# Editing a nanobody against a Pediococcus prebacteriocin

A tyrosine in a loop between helices marks one edge of this site, where the starting nanobody meets it with both CDR1 and CDR3. The target is a prebacteriocin from Pediococcus, possibly just one domain of it. Every structure and binding outcome here is computed, and none comes from an assay.

Target: MDKKQQEIFDLIDTAYKDPKIKQNPEISSFLLTYATELENNVEVKLVCIRISRKITYYLLAHHYVAPQALTTLYQGIAANAEKYWGLIYLY

Starting nanobody: QVQLVESGGGLVQAGGSLRLSCAASGSIFSIFNMGWYRQAPGKQRDFLAVISSGGSTKYADSVKGRFTISRDNAKNTAYLQMNSLKVEDTAVYYCAAFLPGENGPRYWGQGTQVTVSS

Backbone model:
């Protein structure tokens, strides 16, 4: 994996290993999906868009109640995406 | 589940400055992108500025160099510093919050009036 892919993968992996995430099958399942996409060379910008959207819908469905590790992951993905592609979520 | 309340509007002379505040309550402020918009009577609501959760900013050309958006996550507050105000800046100013992964604002404040006199 290149540097951008590795950075995003490491953020997902950190969240996936969190005890509260491990105990949440809904979150664990979609984190595994996106980590697998990166391992299968899905374009990293597209994975960032997809996982950010998935986290947004999770938060909406759960009234913004989520493990801290999920919100930390979200912020890390947004920061990395801004670094490489600018504000891609605002239009 | 997020409430936004603007403050800091008022009457100001042309060439003057104002700082608007947007206090957020409710859920996780730090994950939202925050924006400022304005609406003059009989006109559409115009985009002014946005600051991402990570601190990146974008401005409308009409206010670039005069307005500065900022945020303080510890205080759940976004700010708009408005300098070199002109009569055409007279409007109701709105704070907005954007959900991650959405293209437009989900939550709006009630607005605060800014009136610039010559």
């Amino acid at each position: 994996m290149d540097k951008k892919q590795q950075e995003i993968f490491d953020l997902i992996d950190t969240a996936y290993k969190d005890p509260k995430i491990k105990q949440n099958p809904e979150i664990s399942s979609f984190l595994l999906t996106y980590a697998t996409e990166l391992e299968n060379n899905v374009e990293v910008k597209l994975v960032c868009i997809r996982i950010s959207r998935k986290i947004t819908y999770y938060l909406l469905a759960h009234h913004y109640v989520a493990p801290q590790a999920l919100t930390t992951l979200y912020q890390g993905i947004a920061a990395n995406a801004e670094k490489y592609w600018g504000l891609i979520y605002l239009y | 589940q997020v409430q936004l309340v603007e403050s800091g509007g008022g009457l100001v002379q042309a060439g003057g400055s104002l700082r608007l505040s947007c206090a957020a309550s409710g859920s996780i402020f730090s994950i939202f992108n925050m924006g400022w918009y304005r609406q003059a009577p009989g006109k559409q609501r115009d985009f002014l500025a946005v600051i991402s959760s990570g601190g990146s900013t974008k401005y409308a050309d009409s206010v670039k160099g005069r307005f500065t958006i900022s945020r303080d996550n510890a205080k759940n507050t976004a700010y708009l510093q408005m300098n070199s105000l002109k009569v055409e800046d007279t409007a109701v100013y709105y704070c907005a919050a954007f959900l991650p992964g959405e293209n437009g604002p989900r939550y709006w404040g009630q607005g605060t009036q800014v009136t610039v006199s010559s």

Numbering is sequential along each chain, not Kabat or IMGT. Target residues are labelled as such, and all others belong to the nanobody. Each round edits the incumbent, the best design so far, and is judged against it.

## Round 1: S to R at position 27, L to T at position 99

The calculation strongly disfavors this pair. Originally, S27 in CDR1 rests against target Y64, and L99 in CDR3 against target T56 and L60. The variant has no reliable pose. Shorter, more polar threonine may cover that surface poorly, but either edit could be responsible.

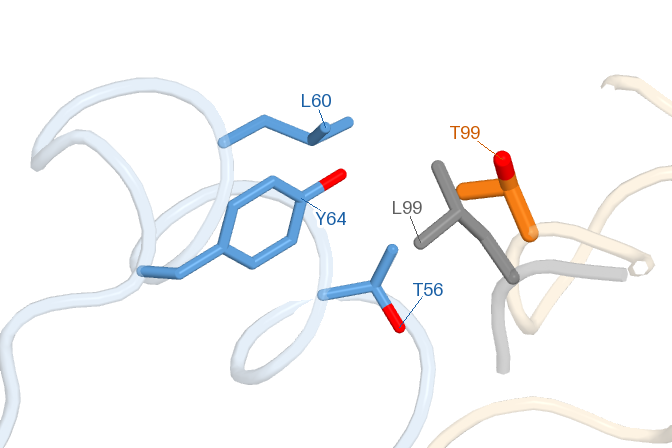
L to T at position 99 near target T56, L60 and Y64, with the old side chain gray, the new orange and target residues blue. The close-ups each come from a single predicted structure, whose polar contacts are dashed; the description keeps to bonds found in a majority of the models.

## Round 2: F to Y at position 98, R to F at position 106

This is a far poorer predicted binder. F98 and R106, both in CDR3, start against target L90 and L60 respectively. One edit adds a hydroxyl beside a leucine and the other removes a charge, but without a dependable pose the cause stays open.

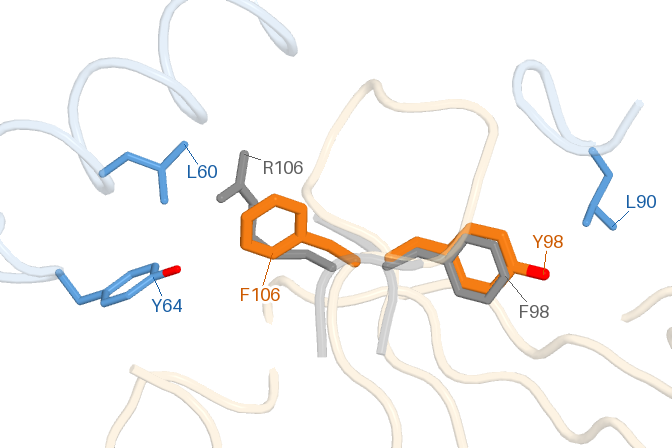
F to Y at position 98 and R to F at 106, with target L60, Y64 and L90.

## Round 3: F to L at position 32, S to D at 56, L to Y at 99

The combination is predicted to be highly deleterious, and no convincing complex emerges. It alters the F32 contact with target Y64 and the L99 packing. In CDR2, S56 hydrogen-bonds to target E82, which an aspartate could repel.

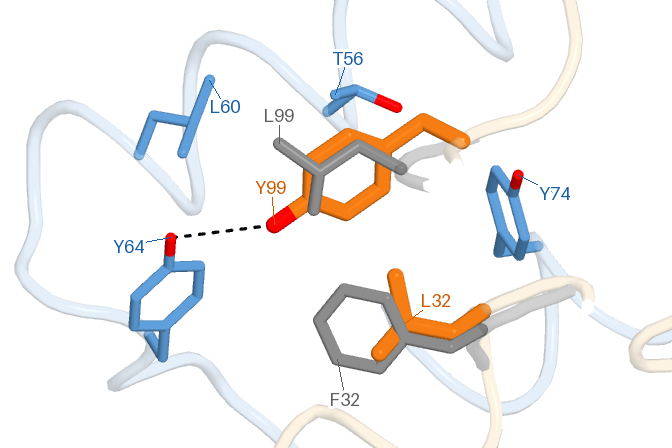
L to Y at position 99 and F to L at 32, with target T56, L60, Y64 and Y74.

## Round 4: S to R at position 56, P to L at position 100

The calculation favors this pair, which becomes the incumbent. R56 replaces serine's hydrogen bond to target E82 with a salt bridge and side-chain packing.

In CDR3, L100 retains proline's contact with target Y74 and its backbone hydrogen bond to target T56. It also reaches target S52, A78 and Y89, and forms a backbone hydrogen bond to target Y74. Charge pairing and broader nonpolar contact both plausibly help, though their shares cannot be separated.

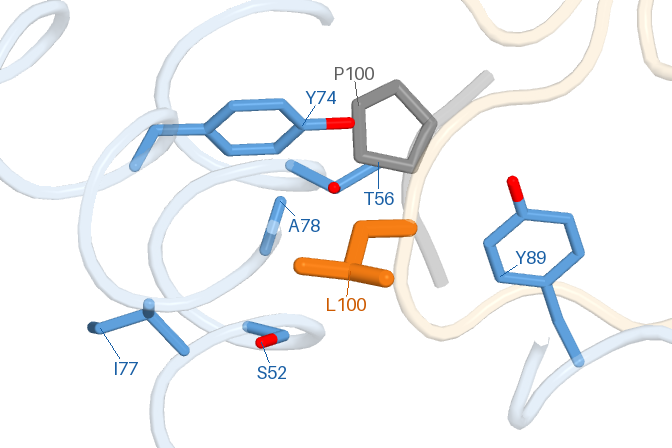
P to L at position 100, with target S52, T56, Y74, A78 and Y89.

## Round 5: S to N at position 30, S to T at 52, G to V at 104

Predicted binding falls sharply. In CDR1, N30 turns a glancing contact with target Q75 into hydrogen bonds. In CDR2, T52 keeps the hydrogen bond to target E82 and adds packing there and on target L87. In CDR3, G104 grazes target Y89, whereas V104 makes no lasting contact, and E102 leaves target T56. These changes hardly explain so large a drop.

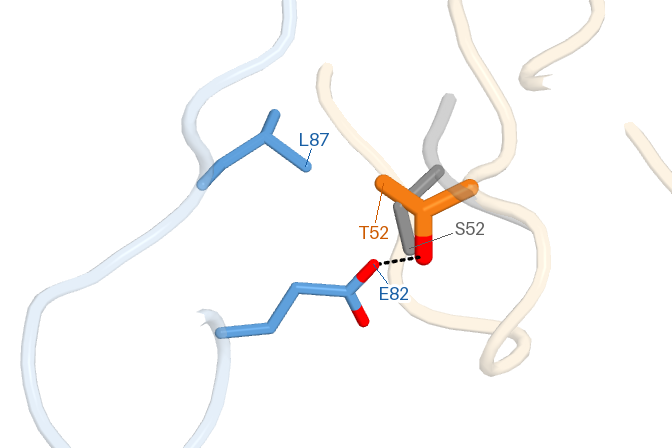
S to T at position 52, with target E82 and L87.

## Round 6: N to I at position 33, F to I at 98, G to D at 101

This trio is heavily disfavored by the calculation. Position 33 in CDR1 remains marginal, and I98 gives up phenylalanine's packing on target Y89. D101 in CDR3 gains a salt bridge to target R53, but the R56 bridge disappears, as do L100's contacts with target S52 and T56. The new charge pair apparently cannot offset those losses.

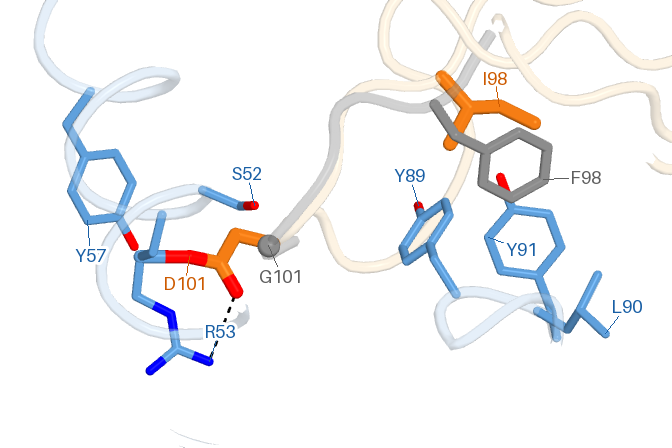
G to D at position 101 and F to I at 98, with target S52, R53, Y89 and Y91.

## Round 7: S to N at position 30, G to V at position 104

The result is a poorer predicted binder. N30 again hydrogen-bonds to target Q75, V104 finds no steady partner, and E102 loses target T56. The drop is milder than in round 5, which differs only by T52, so threonine's extra methyl appears costly in this background.

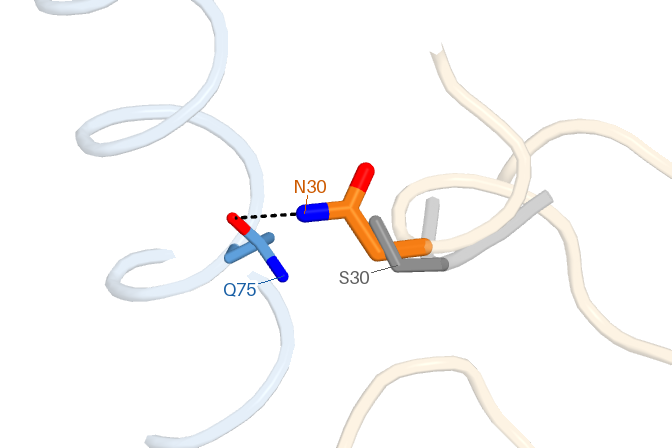
S to N at position 30, with target Q75.

## Round 8: S to P at position 30, S to F at 52, Y to W at 107

These edits are predicted to be very deleterious, leaving the pose uncertain. Proline constrains CDR1, and the other two edits remove hydroxyls from residues that hydrogen-bond to the target: S52 to target E82, and Y107 in CDR3 to target Y64.

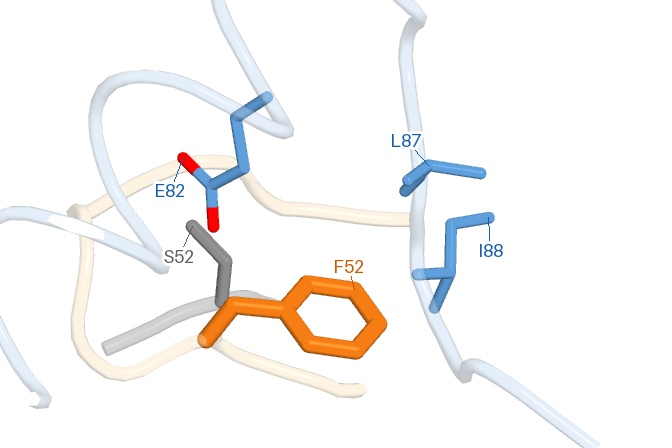
S to F at position 52, with target E82, L87 and I88.

## Round 9: R to E at position 56, L to Y at 99, E to D at 102

The variant is a much poorer predicted binder, with no trustworthy pose. E56 would confront target E82 with a like charge. Y99 enlarges a residue fitted among target T56, L60 and Y64, while D102 shortens another that touches target T56. Any of these could contribute.

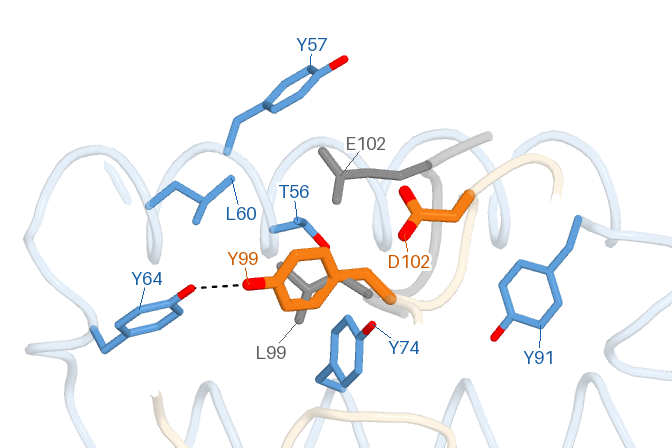
L to Y at position 99 and E to D at 102, with target T56, L60, Y64 and Y74.

## Round 10: I to T at position 28, F to L at 98, G to T at 101

The calculation disfavors this set by a wide margin. T28 in CDR1 firms up a faint contact with target Y64, and L98 still meets target Y89. T101 packs against target S52 and R53, which glycine only brushes, and hydrogen-bonds to target T56. However, L100 loses target S52 and T56, and E102 loses target T56, suggesting that the added side chain displaces its neighbors.

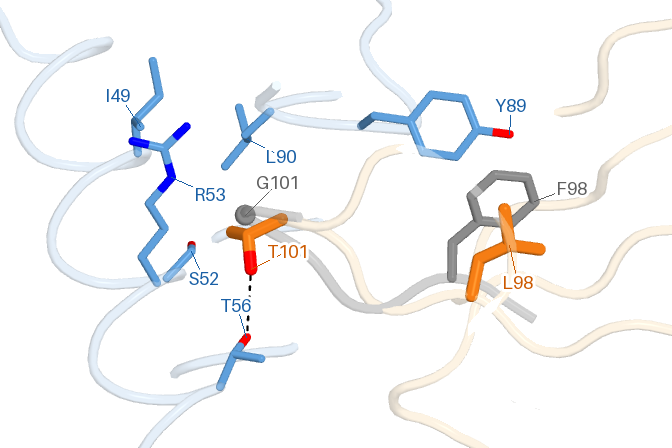
G to T at position 101 and F to L at 98, with target S52, R53, T56 and Y89.

## Round 11: I to F at position 31, L to R at 100, G to W at 101

A large loss of binding is predicted, and the placement is unreliable. I31 in CDR1 and L100 both lie against target Y74 in the incumbent. Enlarging both, along with the adjacent glycine, may overcrowd the area.

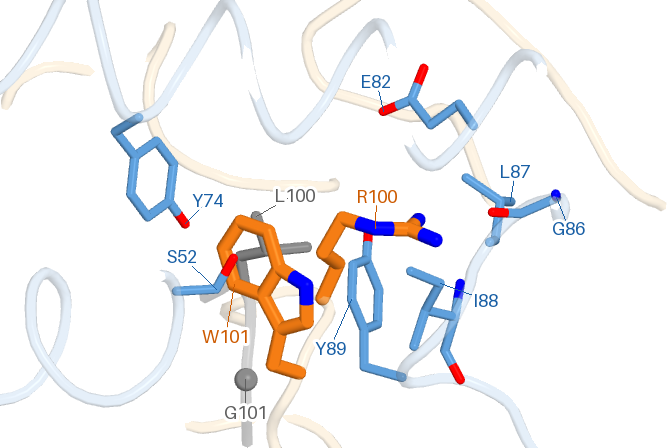
L to R at position 100 and G to W at 101, overlaid on the earlier pose, with target S52, Y74, E82 and Y89.

## Round 12: S to K at position 53, L to F at position 100

This pair is strongly disfavored, and the model cannot settle on a pose. S53 in CDR2 only skims target A78, which L100 also contacts. Lysine and phenylalanine may need more room than that surface offers.

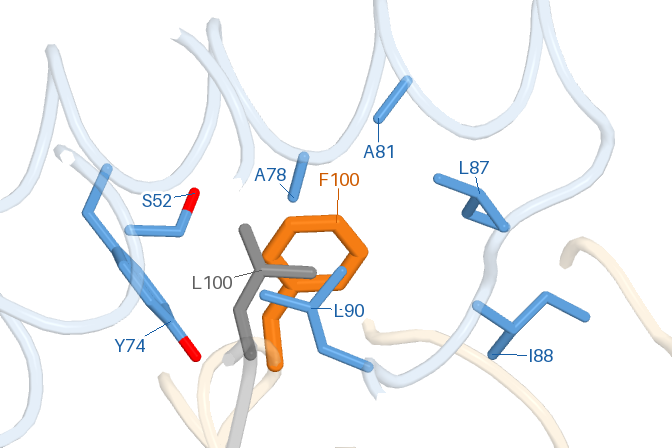
L to F at position 100, with target S52, Y74, A78 and A81.

## Round 13: G to W at position 101, R to F at position 106

The prediction is far poorer. W101 reaches target Y89 and L90, but F106 drops arginine's contact with target L60. The interface rearranges: K58 meets target Y91 and P105 meets target L60, while the R56 salt bridge breaks, L99 leaves target L60 and L100 leaves target S52. The bulky ring may be accommodated at the expense of established contacts.

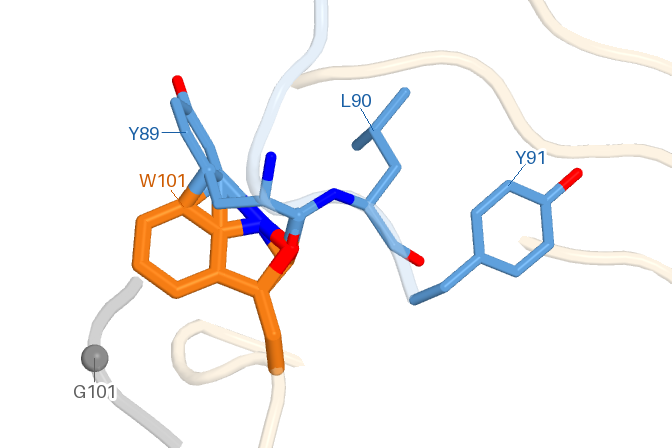
G to W at position 101, with the old binder overlaid on the new pose beside target Y89, L90 and Y91.

## Round 14: S to N at position 30, F to W at 98, G to V at 104

This is a better predicted binder and takes over as incumbent. It differs from the disfavored round 7 variant only by W98, so tryptophan earns the credit in this background.

Like phenylalanine, W98 lies against target Y89, and its broader ring may reseat CDR3. L99 gains target Y74, L100 trades target S52 for target Q75, and G101 forms a backbone hydrogen bond to target Y74 as L100 loses its own. N30 rests on target Q75, while V104 still lacks a stable contact.

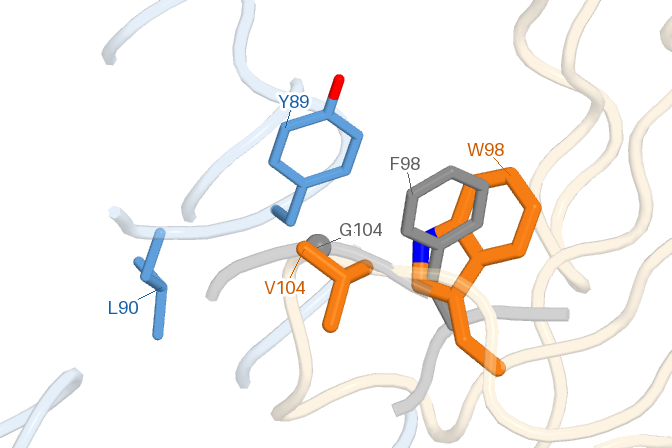
F to W at position 98 and G to V at 104, with target Y89 and L90.

## Round 15: T to V at position 57, G to R at position 101

The edits are predicted to be severely deleterious, with no credible pose. T57 in CDR2 is peripheral, just grazing target I88. G101 holds its backbone against target Y74, where arginine may not fit, although that edit is not isolated.

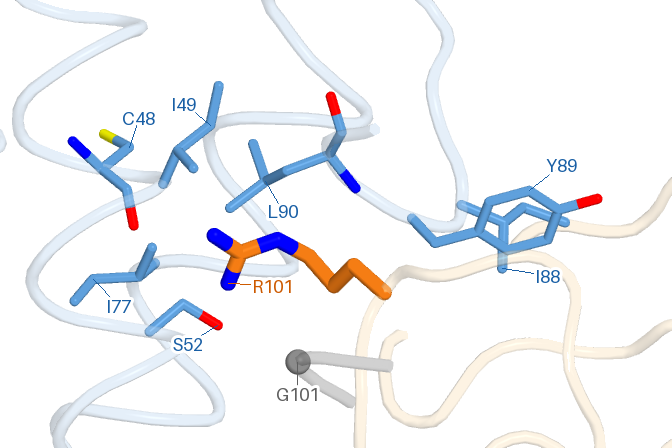
G to R at position 101, overlaid on the earlier pose, with target I49, S52, I77 and Y89.

## Round 16: L to R at position 100, G to A at position 101

The calculation comes down heavily against this pair. R100 keeps target Y74 and A78, bonding to the former through its backbone and adding a salt bridge to target E82. A101 touches target T56 but loses glycine's hydrogen bond. W98 leaves target Y89, E102 leaves target T56, and I28 replaces S27 against target Y64. Again, a new salt bridge seems insufficient when surrounding packing shifts.

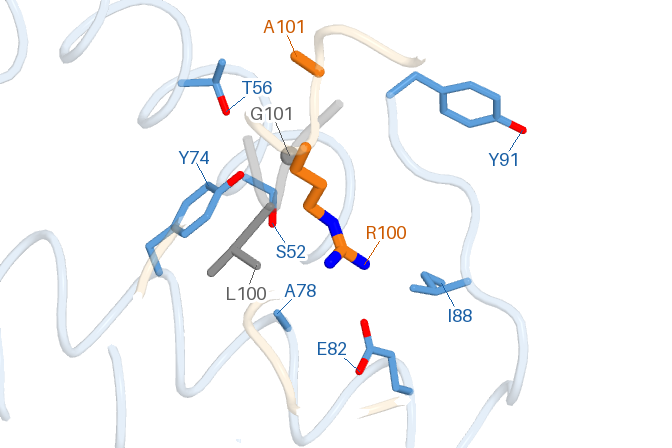
L to R at position 100 and G to A at 101, with target T56, Y74, A78 and E82.

## Round 17: F to Y at position 32, L to Y at position 100

This makes a much poorer predicted binder. Y32 adds a hydrogen bond to its packing on target Y64. Y100 keeps target Y74 and A78 and extends to target S52 and A81. Meanwhile, L99 loses target L60 and Y64, so the added bulk may pull it out of place.

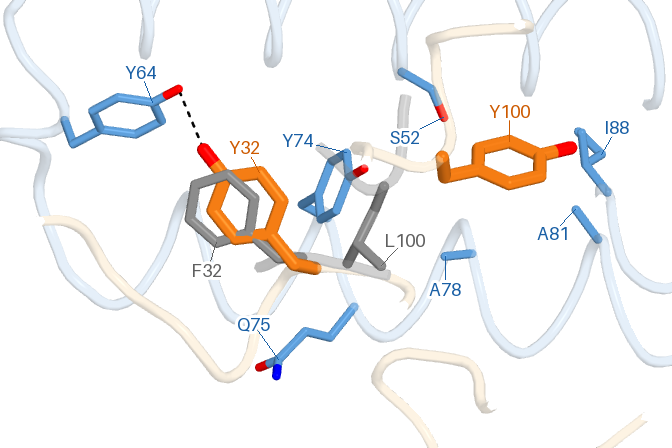
L to Y at position 100 and F to Y at 32, with target Y64, Y74, A78 and A81.

## The resulting design

The best design comes from round 14, carrying N30, R56, W98, L100 and V104. Its modelled interface is confident, and it is a far better predicted binder than the start.

Final nanobody: QVQLVESGGGLVQAGGSLRLSCAASGSIFNIFNMGWYRQAPGKQRDFLAVISSGGRTKYADSVKGRFTISRDNAKNTAYLQMNSLKVEDTAVYYCAAWLLGENVPRYWGQGTQVTVSS

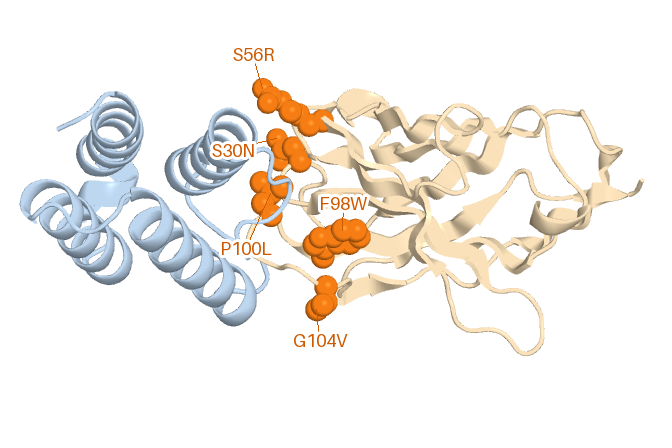
The final complex, with the target pale blue, the nanobody pale orange and side chains that differ from the start as orange spheres.

## What this target wants

The predictions favor a nonpolar center: L99 against target T56, L60, Y64 and Y74, L100 against target Y74, Q75 and A78, and I31 against target L59, T71 and Y74. Beside it, they favor tryptophan at 98 against target Y89 and glycine at 101.

At the edges, the favored design pairs target E82 with a small hydroxyl at 52 and a positive charge at 56. F32 and Y107 engage target Y64, and R106 lies on target L60. N30 and V104 are carried along without evidence that either helps.

The calculations argue against acids at 56, larger residues at 52 or 100, any tested side chain at 101, and replacing L99 or R106. Most of those warnings rest on combined edits, so they are provisional. Above all, avoid buying a new hydrogen bond or salt bridge at the cost of existing CDR3 packing.